# Tuning a nanobody against KaiB

The target is the circadian clock protein KaiB from a Deltaproteobacteria bacterium.

Target sequence: MEGHANGKEGHLLRMRLFVAGNQPNSRLARETLERIWQEHLRDRCVLEVVDVLEDFRPALEEKVFVAPTLVIYEASSQIRLVGSLSEPSRLLNLLGIQGEAKRA

Starting nanobody, numbered sequentially along the chain rather than by an antibody scheme: QVQLQESGGGLVQPGGSLRLSCAASGRISSGYALSWFRQAPGKEREFVATASWAGGMLFYADSVQGRFTVSRDNAKNTVYLQMNSLKPEDTAVYYCAIRRVDEDPSGRRYWGQGTQVTVSS

Folding the sequences together gives this model.
């Protein structure tokens, strides 16, 4: 059986933003992510926006019960951010965008 | 078709509670979800909470999480919104709406007439 090359695609982050229509904080979270995506993430992540008022099944599968919620999928864990993403520095730090490349 | 009537609105002090009701007339199947929206003066109508008619699907706006609870009584064809720890920011006309959740994106949403909630000292 051939090995899976999941390590080769480890630079491509997967994220889902669960929103509820034009709810104010859903709109703000979407706007913030679109800006960050344009500035930093275009070739580094796959972003899916799920509107729970149109299709709730992905939210049920992920056990998301509050909108807006951003789920970031890491290799062995998930990180969840609830709300408008008004402090994007937390998100940028999680993605390693503002951090310096240090010997690790 | 399905008709919706909200009730239970009124004037309440900050920190108080109200329970809104949305009574549906007509046939409602398990494929429907009933949602609460609100509209404050000068603002767009915004999502508050939703529940599927069959149960198991519950979502809340982050602004009301922990304070508002949706429940239903299938025998009375009614969905409730229990609103606790009310704040002046919750002042709005509250609408219920119903929609088929298994329907395509063009599915019709039916709206009630609205009930006023005013949170003021």
């Amino acid at each position: 059986m051939e090995g899976h090359a999941n390590g080769k695609e480890g630079h491509l982050l997967r994220m889902r933003l669960f929103v509820a229509g034009n709810q104010p904080n859903s709109r703000l979270a979407r706007e913030t992510l679109e800006r960050i995506w344009q500035e930093h993430l275009r070739d580094r992540c796959v972003l899916e926006v799920v509107d729970v008022l149109e299709d709730f099944r992905p939210a049920l599968e992920e056990k998301v019960f509050v909108a807006p919620t951003l789920v970031i999928y890491e290799a062995s864990s998930q990180i969840r951010l609830v709300g408008s993403l008004s402090e994007p520095s937390r998100l940028l730090n999680l993605l390693g965008i503002q951090g310096e490349a240090k010997r690790a | 078709q399905v008709q919706l009537q909200e009730s239970g609105g009124g004037l309440v002090q900050p920190g108080g509670s109200l329970r809104l009701s949305c009574a549906a007339s007509g046939r409602i199947s398990s494929g429907y979800a009933l949602s609460w929206f609100r509209q404050a003066p000068g603002k767009e109508r915004e999502f508050v909470a939703t529940a599927s008619w069959a149960g198991g699907m519950l979502f809340y706006a982050d602004s009301v999480q922990g304070r508002f609870t949706v429940s239903r009584d299938n025998a009375k064809n009614t969905v409730y919104l229990q609103m606790n720890s009310l704040k002046p920011e919750d002042t709005a006309v509250y609408y219920c709406a119903i929609r088929r959740v298994d329907e395509d994106p063009s599915g019709r949403r039916y709206w009630g007439q609205g009930t006023q909630v005013t949170v003021s000292s």

Nothing here is measured: the structures are computed, and each effect on binding reflects how a structure prediction model judges the interface.

## 1. Do L58V, R99E and V101Y help or hurt?

They hurt, and the predicted loss is large. In the starting nanobody, L58 in CDR2 grazes KaiB's F65. In CDR3, R99 hydrogen-bonds to the backbone of the target's L53, and V101 rests against the target's F56. The mutant has no reliable docked structure, so its new contacts are unknown.

Glutamate cannot donate arginine's hydrogen bond and brings negative charge near KaiB's E54, while tyrosine needs much more room than valine. Either could matter, but the three replacements cannot be separated. The starting design remains the current lead.

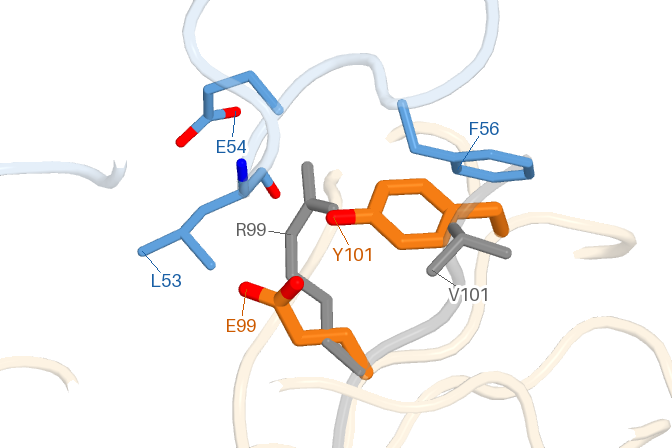
V101Y and R99E overlaid on the earlier pose near KaiB's L53, E54 and F56, with old side chains in gray, new ones in orange and target residues in blue. Only one of the repeated predictions is pictured each time, with dashes for its possible hydrogen bonds; only those that persist from model to model count as bonds in the text.

## 2. Are S52G, M57V and R109Y harmful or helpful?

Harmful, apparently, with a steep drop in predicted binding. Of the original residues, M57 in CDR2 does the most visible work, lying against F56 and L60 on a KaiB helix. The nanobody's S52, also in CDR2, has no consistent partner, and R109 in CDR3 only brushes the target's L53.

Again the model cannot place the mutant with confidence. Valine has less reach than methionine, and glycine may loosen CDR2, but no single cause is established. All three replacements are dropped.

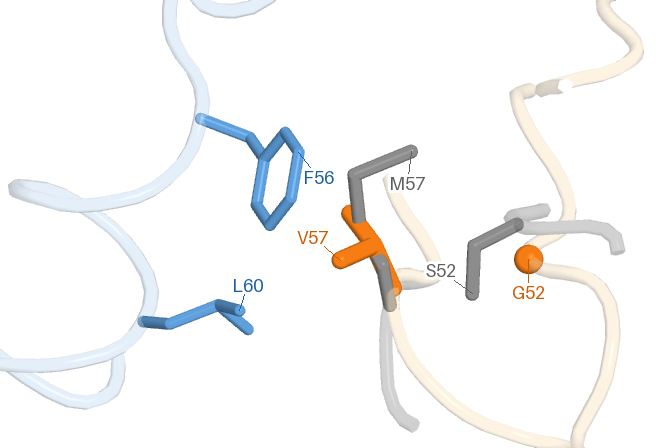
M57V and S52G overlaid on the earlier pose beside the target's F56 and L60.

## 3. What effect do A33Y, M57V and L58K have on binding?

None, by the model's reckoning. The shorter V57 keeps its contact with KaiB's L60 but gives up F56. Meanwhile Y33 in CDR1 reaches that same target ring, which alanine did not steadily touch. K58 skims the target's F65 much as leucine did.

The tyrosine may be making up for what the valine loses. Either way, M57V can be tolerated in some company, so we should not assume it explains mutant 2. The current lead is unchanged.

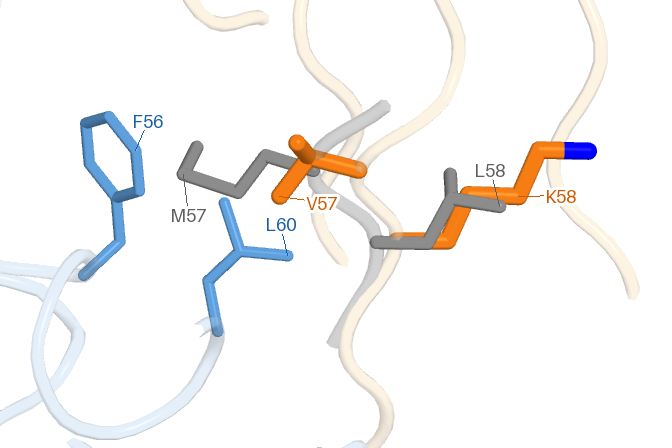
M57V and L58K, shown with KaiB's F56 and L60.

## 4. Does F59K help or hurt?

It hurts badly in the prediction. The nanobody's F59, in CDR2, sits in a hydrophobic patch formed by KaiB's V52, F56, A59, V64 and F65. With lysine there, no trustworthy complex emerges.

This is a single replacement, so the loss belongs to this position. The likely reason is that lysine trades a broad nonpolar ring for a thin chain whose charged tip is costly to bury. F59 stays.

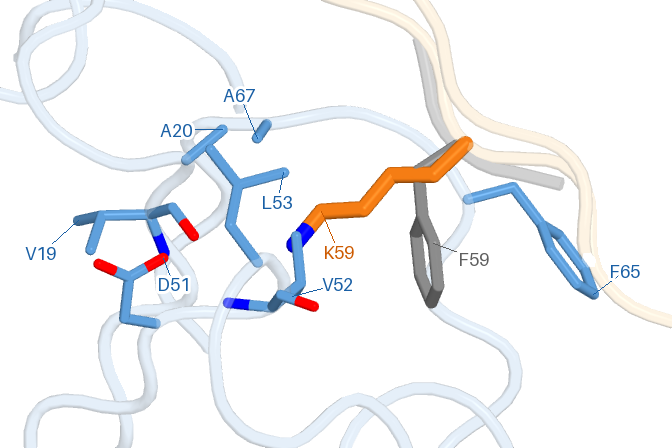
F59K overlaid on the earlier pose among target residues including V52, L53, F65 and A67.

## 5. Is G56L harmful or helpful?

Harmful, apparently, and by a wide predicted margin. The nanobody's G56, in CDR2, makes only glancing contact with KaiB's L60, yet leucine here leaves the model unable to settle on a binding position.

The contacts do not explain this. Glycine can adopt backbone angles that other residues find difficult, so it may let the loop turn and present the neighboring residues 57 and 59 to the target. The current lead keeps its glycine.

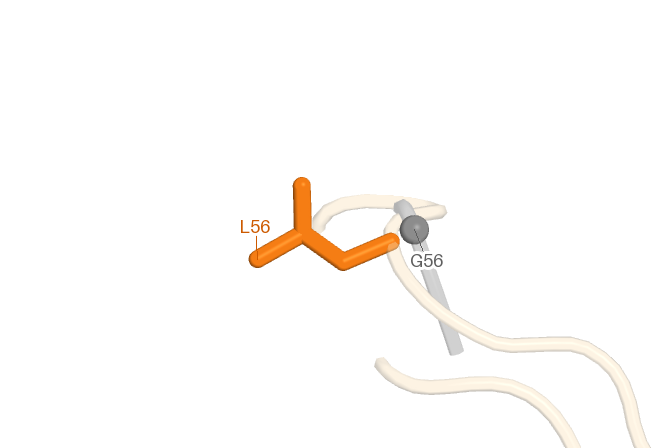
G56L in the nanobody, with no target residue near enough to be drawn.

## 6. What verdict sums up F59D, V101I and P105V?

Decline, and a severe one in the model. F59D puts a short, charged side chain where the ring filled KaiB's hydrophobic patch. The other replacements are in CDR3, where V101 leans on the target's F56 and P105 lightly touches its E54.

There is no dependable structure of the mutant to inspect. Aspartate is the leading suspect, given what lysine does at the same position, although the CDR3 changes may contribute. None is kept.

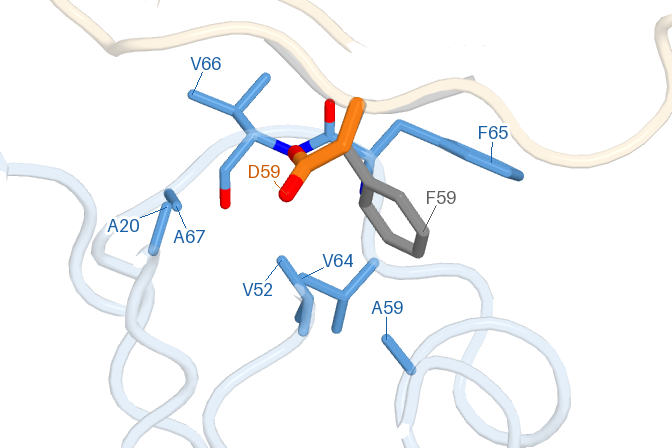
F59D overlaid on the earlier pose, with KaiB's V52, A59, V64 and F65 among the residues drawn.

## 7. Does M57F help or hurt?

It helps, according to the prediction. Methionine touches KaiB's F56 and L60, and phenylalanine holds both while extending to the target's V52 and A59. The nanobody's F59 loses its own contact with A59, so the two rings now divide the patch between them.

A broad, rigid aromatic side chain probably covers this nonpolar surface better than a flexible methionine can. The M57F mutant becomes the current lead.

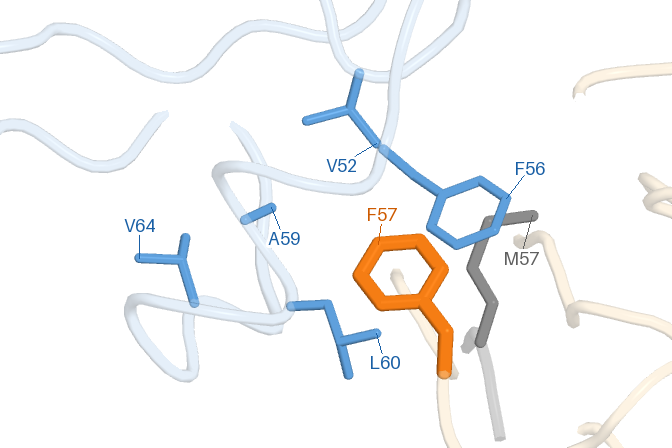
M57F beside the target's V52, F56, A59, L60 and V64.

## 8. Are S52T, L58W and D104P harmful or helpful?

Helpful, apparently: predicted binding improves again. In the current lead, S52 touches KaiB's F56, and threonine preserves that contact while adding a methyl group. W58 settles against the target's F65, which leucine only grazed. In CDR3, P104 meets the target's D55, where aspartate had no regular partner.

Elsewhere, the nanobody's F57 reaches KaiB's F65, and the backbones of V101 and D102 gain hydrogen bonds to KaiB's R57. Proline may stiffen CDR3 and remove a negative charge near the target's acidic E54 and D55. The credit belongs to the set, and all three replacements go forward.

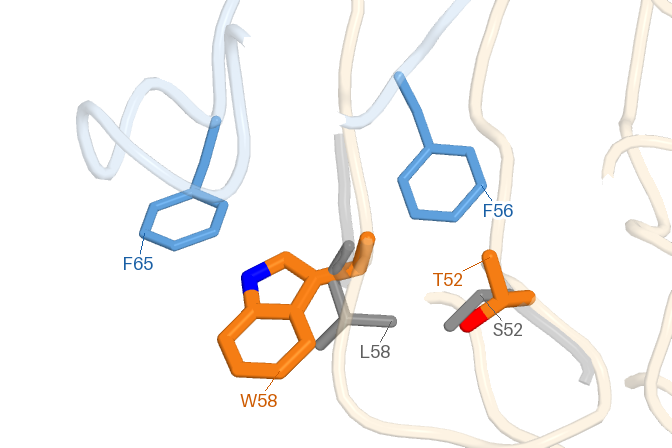
S52T and L58W with KaiB's F56 and F65.

## 9. What does S106K do to binding?

Nothing, as far as the model can tell. S106 in CDR3 nestles against KaiB's E54 and hydrogen-bonds to its backbone through both side chain and main chain. Lysine retains only a faint touch, with no salt bridge despite the opposite charges.

The nanobody's D102 also loses its bond to the target's R57, while framework residue E44 gains one to the target's N22. Either these changes balance or the serine's bonds add little. The current lead keeps S106.

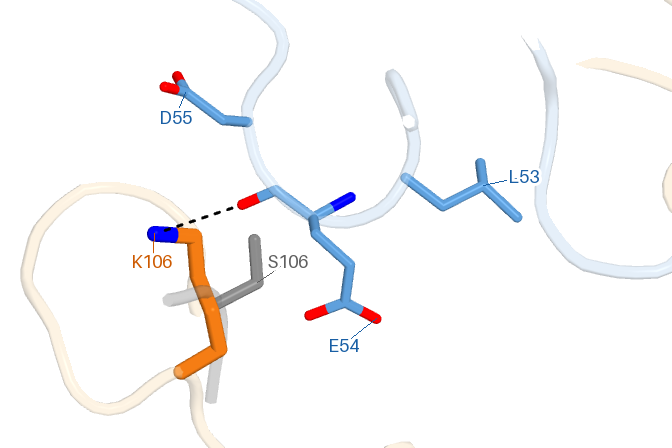
S106K next to the target's L53, E54 and D55.

## 10. Do W58F and R99N help or hurt?

They help, in the model's estimate. Surprisingly, both reduce direct contact. F58 only skims KaiB's F65, where tryptophan sat firmly. R99 had a hydrogen bond to the backbone of the target's L53 and a salt bridge with its E54, whereas N99 merely brushes L53.

The contacts therefore do not account for the gain. Smaller side chains might let the loops sit more comfortably, but that is a guess, and neither replacement is tested alone. Both join the current lead.

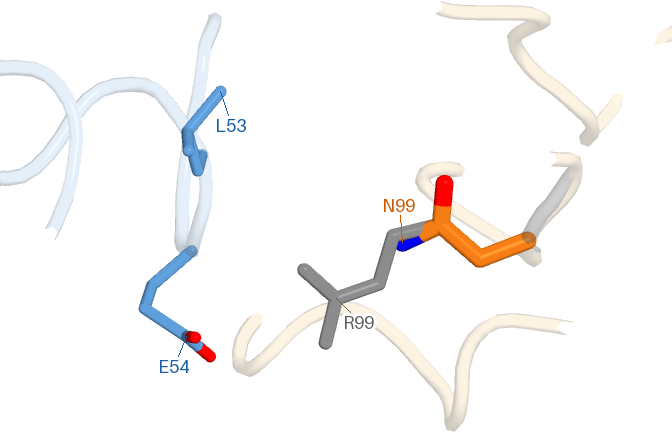
R99N near KaiB's L53 and E54.

## 11. Are F59I, D102Q and S106H harmful or helpful?

Neither, apparently, as predicted binding holds level. I59 keeps phenylalanine's contacts with KaiB's V52, F65, V66 and A67, but misses V64. Q102 loses the backbone hydrogen bond to the target's R57. H106 spreads along the target's L53 through F56 and still bonds to the backbone there.

Nearby, the nanobody's F58 closes in on KaiB's F65, while F57 slips off KaiB's V52 and D62 loses some contact with its A67. Position 59 seems able to take another hydrophobic residue, though histidine could be masking a cost. The current lead stands.

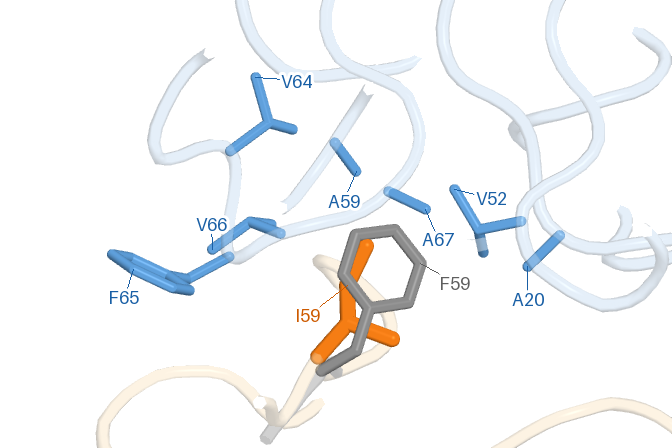
F59I among target residues including V52, V64, F65, V66 and A67.

## 12. What verdict describes the effect of F57I and F59L?

Decline, the model predicts. Both replacements stay hydrophobic but cover less of KaiB. I57 holds the target's F56 and L60 and lets go of V52, A59 and F65. L59 retains the target's V52 and F65 but no longer reaches V64, V66 or A67. The nanobody's D62 also loses some contact with A67.

Hydrophobicity alone seems insufficient: removing both rings probably leaves the patch underfilled. Both phenylalanines stay.

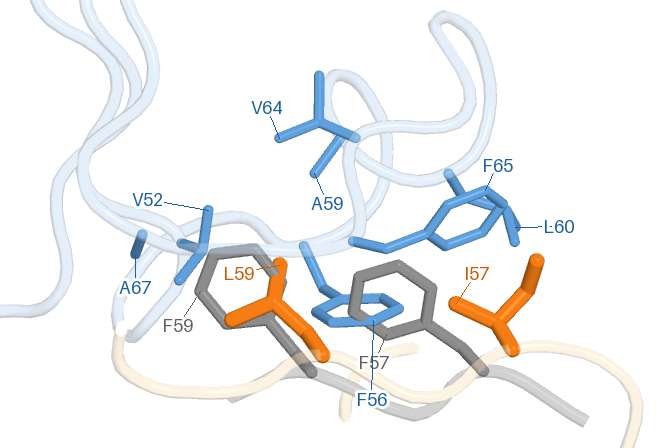
F59L and F57I with target residues including V52, F56, L60 and F65.

## 13. Does P104Q help or hurt?

Neither, on the computed evidence. Glutamine lies against KaiB's D55 just as proline does, and the nanobody's neighboring P105 gains contact with the target's E54.

Proline's rigidity thus looks dispensable here. If position 104 contributes to the gain in mutant 8, removing the acidic aspartate is an explanation that fits both neutral residues. The current lead retains P104.

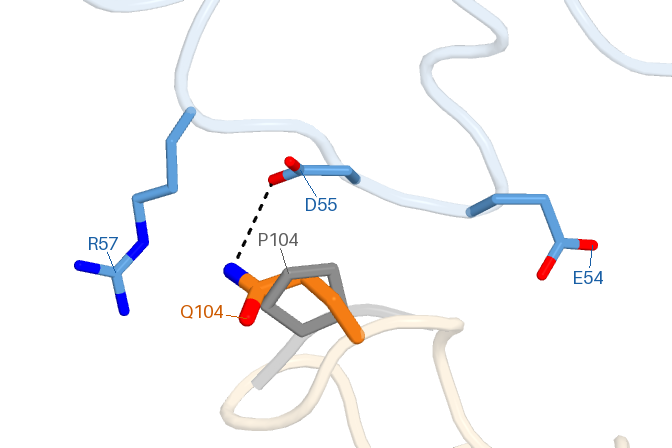
P104Q beside KaiB's E54, D55 and R57.

## 14. Are T52G and E103G harmful or helpful?

Harmful, apparently, with a large computed loss. G52 has no side chain to maintain threonine's contact with KaiB's F56. The effect also seems to spread, as the nanobody's F57 loses the target's V52, A59 and F65. In CDR3, position 103 only grazes the target's R57 with either residue.

This suggests that T52 helps hold the F57 ring in place. Glycine at 52 also appears in the sharp fall of mutant 2, though it is never tested alone, and G103 could loosen CDR3. Neither replacement is kept.

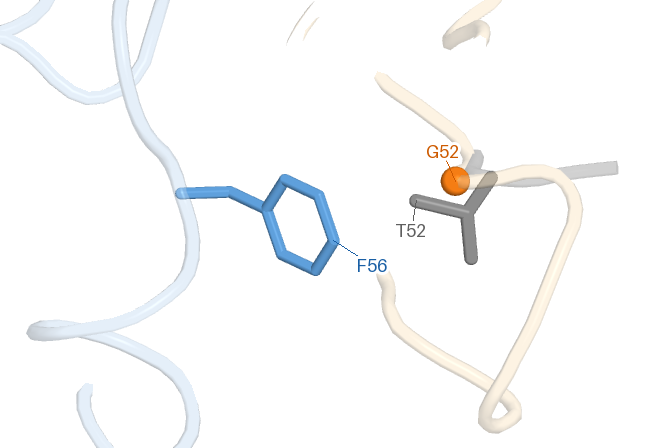
T52G next to the target's F56.

## 15. How do F57Q, P104H and P105Y affect binding?

Decline, and the predicted drop is steep. Polar Q57 keeps only KaiB's L60 out of the whole surface that phenylalanine covered. H104 leaves the target's D55 and just brushes E54. Y105 lies across the target's L53, E54 and F56, where proline made little contact.

The nanobody's E103 gains a salt bridge with KaiB's R57, but S106 loses its hydrogen bonds to the target's backbone. The new contacts evidently do not compensate. Losing the ring at 57 is a plausible main cause, though CDR3 also loses two prolines. The current lead is unchanged.

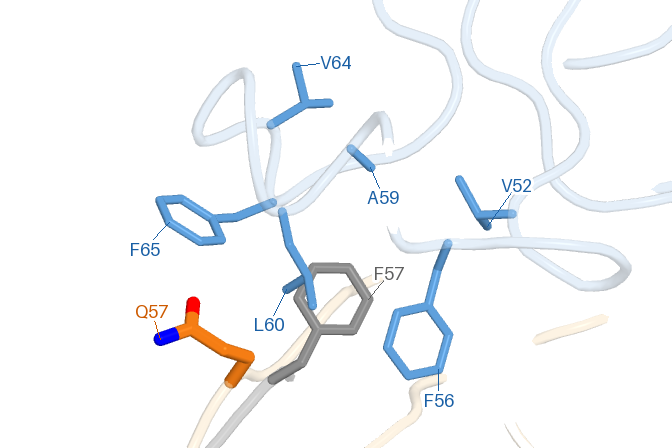
F57Q with the target's V52, F56, A59, L60, V64 and F65.

## 16. Do F58I and R109P help or hurt?

They hurt, heavily so in the model. Locally little changes: I58 skims KaiB's F65 as phenylalanine did, and P109 loses arginine's faint contact with the target's L53. Yet the whole nanobody shifts. Its framework residues F37, E46 and F47 lose contact with KaiB's L53, P24 and A20, respectively. Its A33 and T50 now meet the target's F56, and the backbone of D62 bonds to the target's Q23.

Proline may distort the base of CDR3, or branched isoleucine may disturb CDR2, but this pair cannot tell us which. Both are dropped.

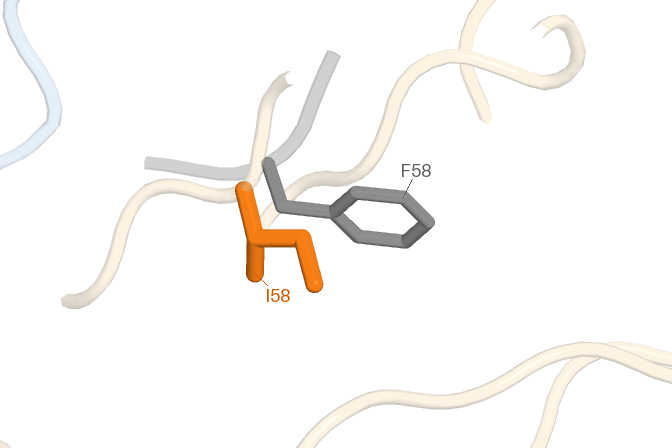
F58I in the nanobody, with no KaiB residue close enough to appear.

## What KaiB wants from a binder

The best design overall is mutant 10, which differs from the start by S52T, M57F, L58F, R99N and D104P. Its predicted binding is much better than the starting nanobody's, and its modelled interface is confident.

Final sequence: QVQLQESGGGLVQPGGSLRLSCAASGRISSGYALSWFRQAPGKEREFVATATWAGGFFFYADSVQGRFTVSRDNAKNTVYLQMNSLKPEDTAVYYCAINRVDEPPSGRRYWGQGTQVTVSS

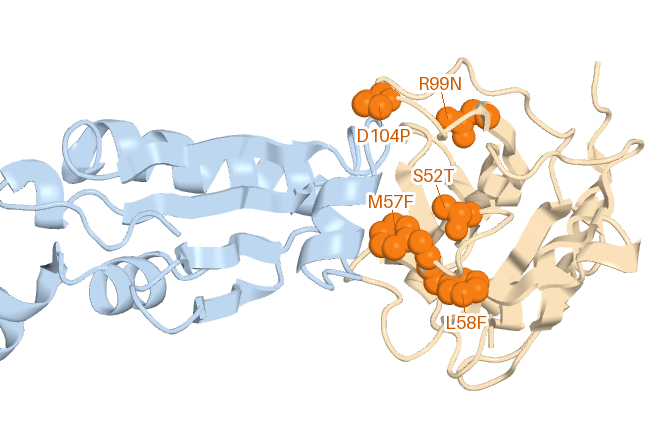
The final complex, with KaiB in pale blue, the nanobody in pale orange and side chains that differ from the start as orange spheres.

The predictions favor broad hydrophobic coverage from CDR2. Position 57 does best with an aromatic ring spanning KaiB's V52, F56, A59, L60 and F65. Position 59 needs a sizeable nonpolar side chain against the target's V52 and its V64 to A67 loop, with phenylalanine preferred and isoleucine possibly tolerated. Beside them, the model favors keeping G56 and a small side chain such as threonine at 52.

The framework supplies further contacts, though no replacement tests them directly. Its F37 and F47 cover KaiB's L53, Y60 pairs with the backbone of the target's F65 and A67, and D62 hydrogen-bonds to the target's Q23 and N25. CDR3 is more permissive along KaiB's E54 and D55, accepting proline or glutamine at 104 and serine or lysine at 106, and it does not need the salt bridge from 99.

The predictions argue against a charge at 59, a bulky residue at 56, and shrinking both CDR2 rings at 57 and 59 together. Glycine at 52, glutamine at 57 and proline at 109 are also best avoided, though each is seen only alongside other replacements.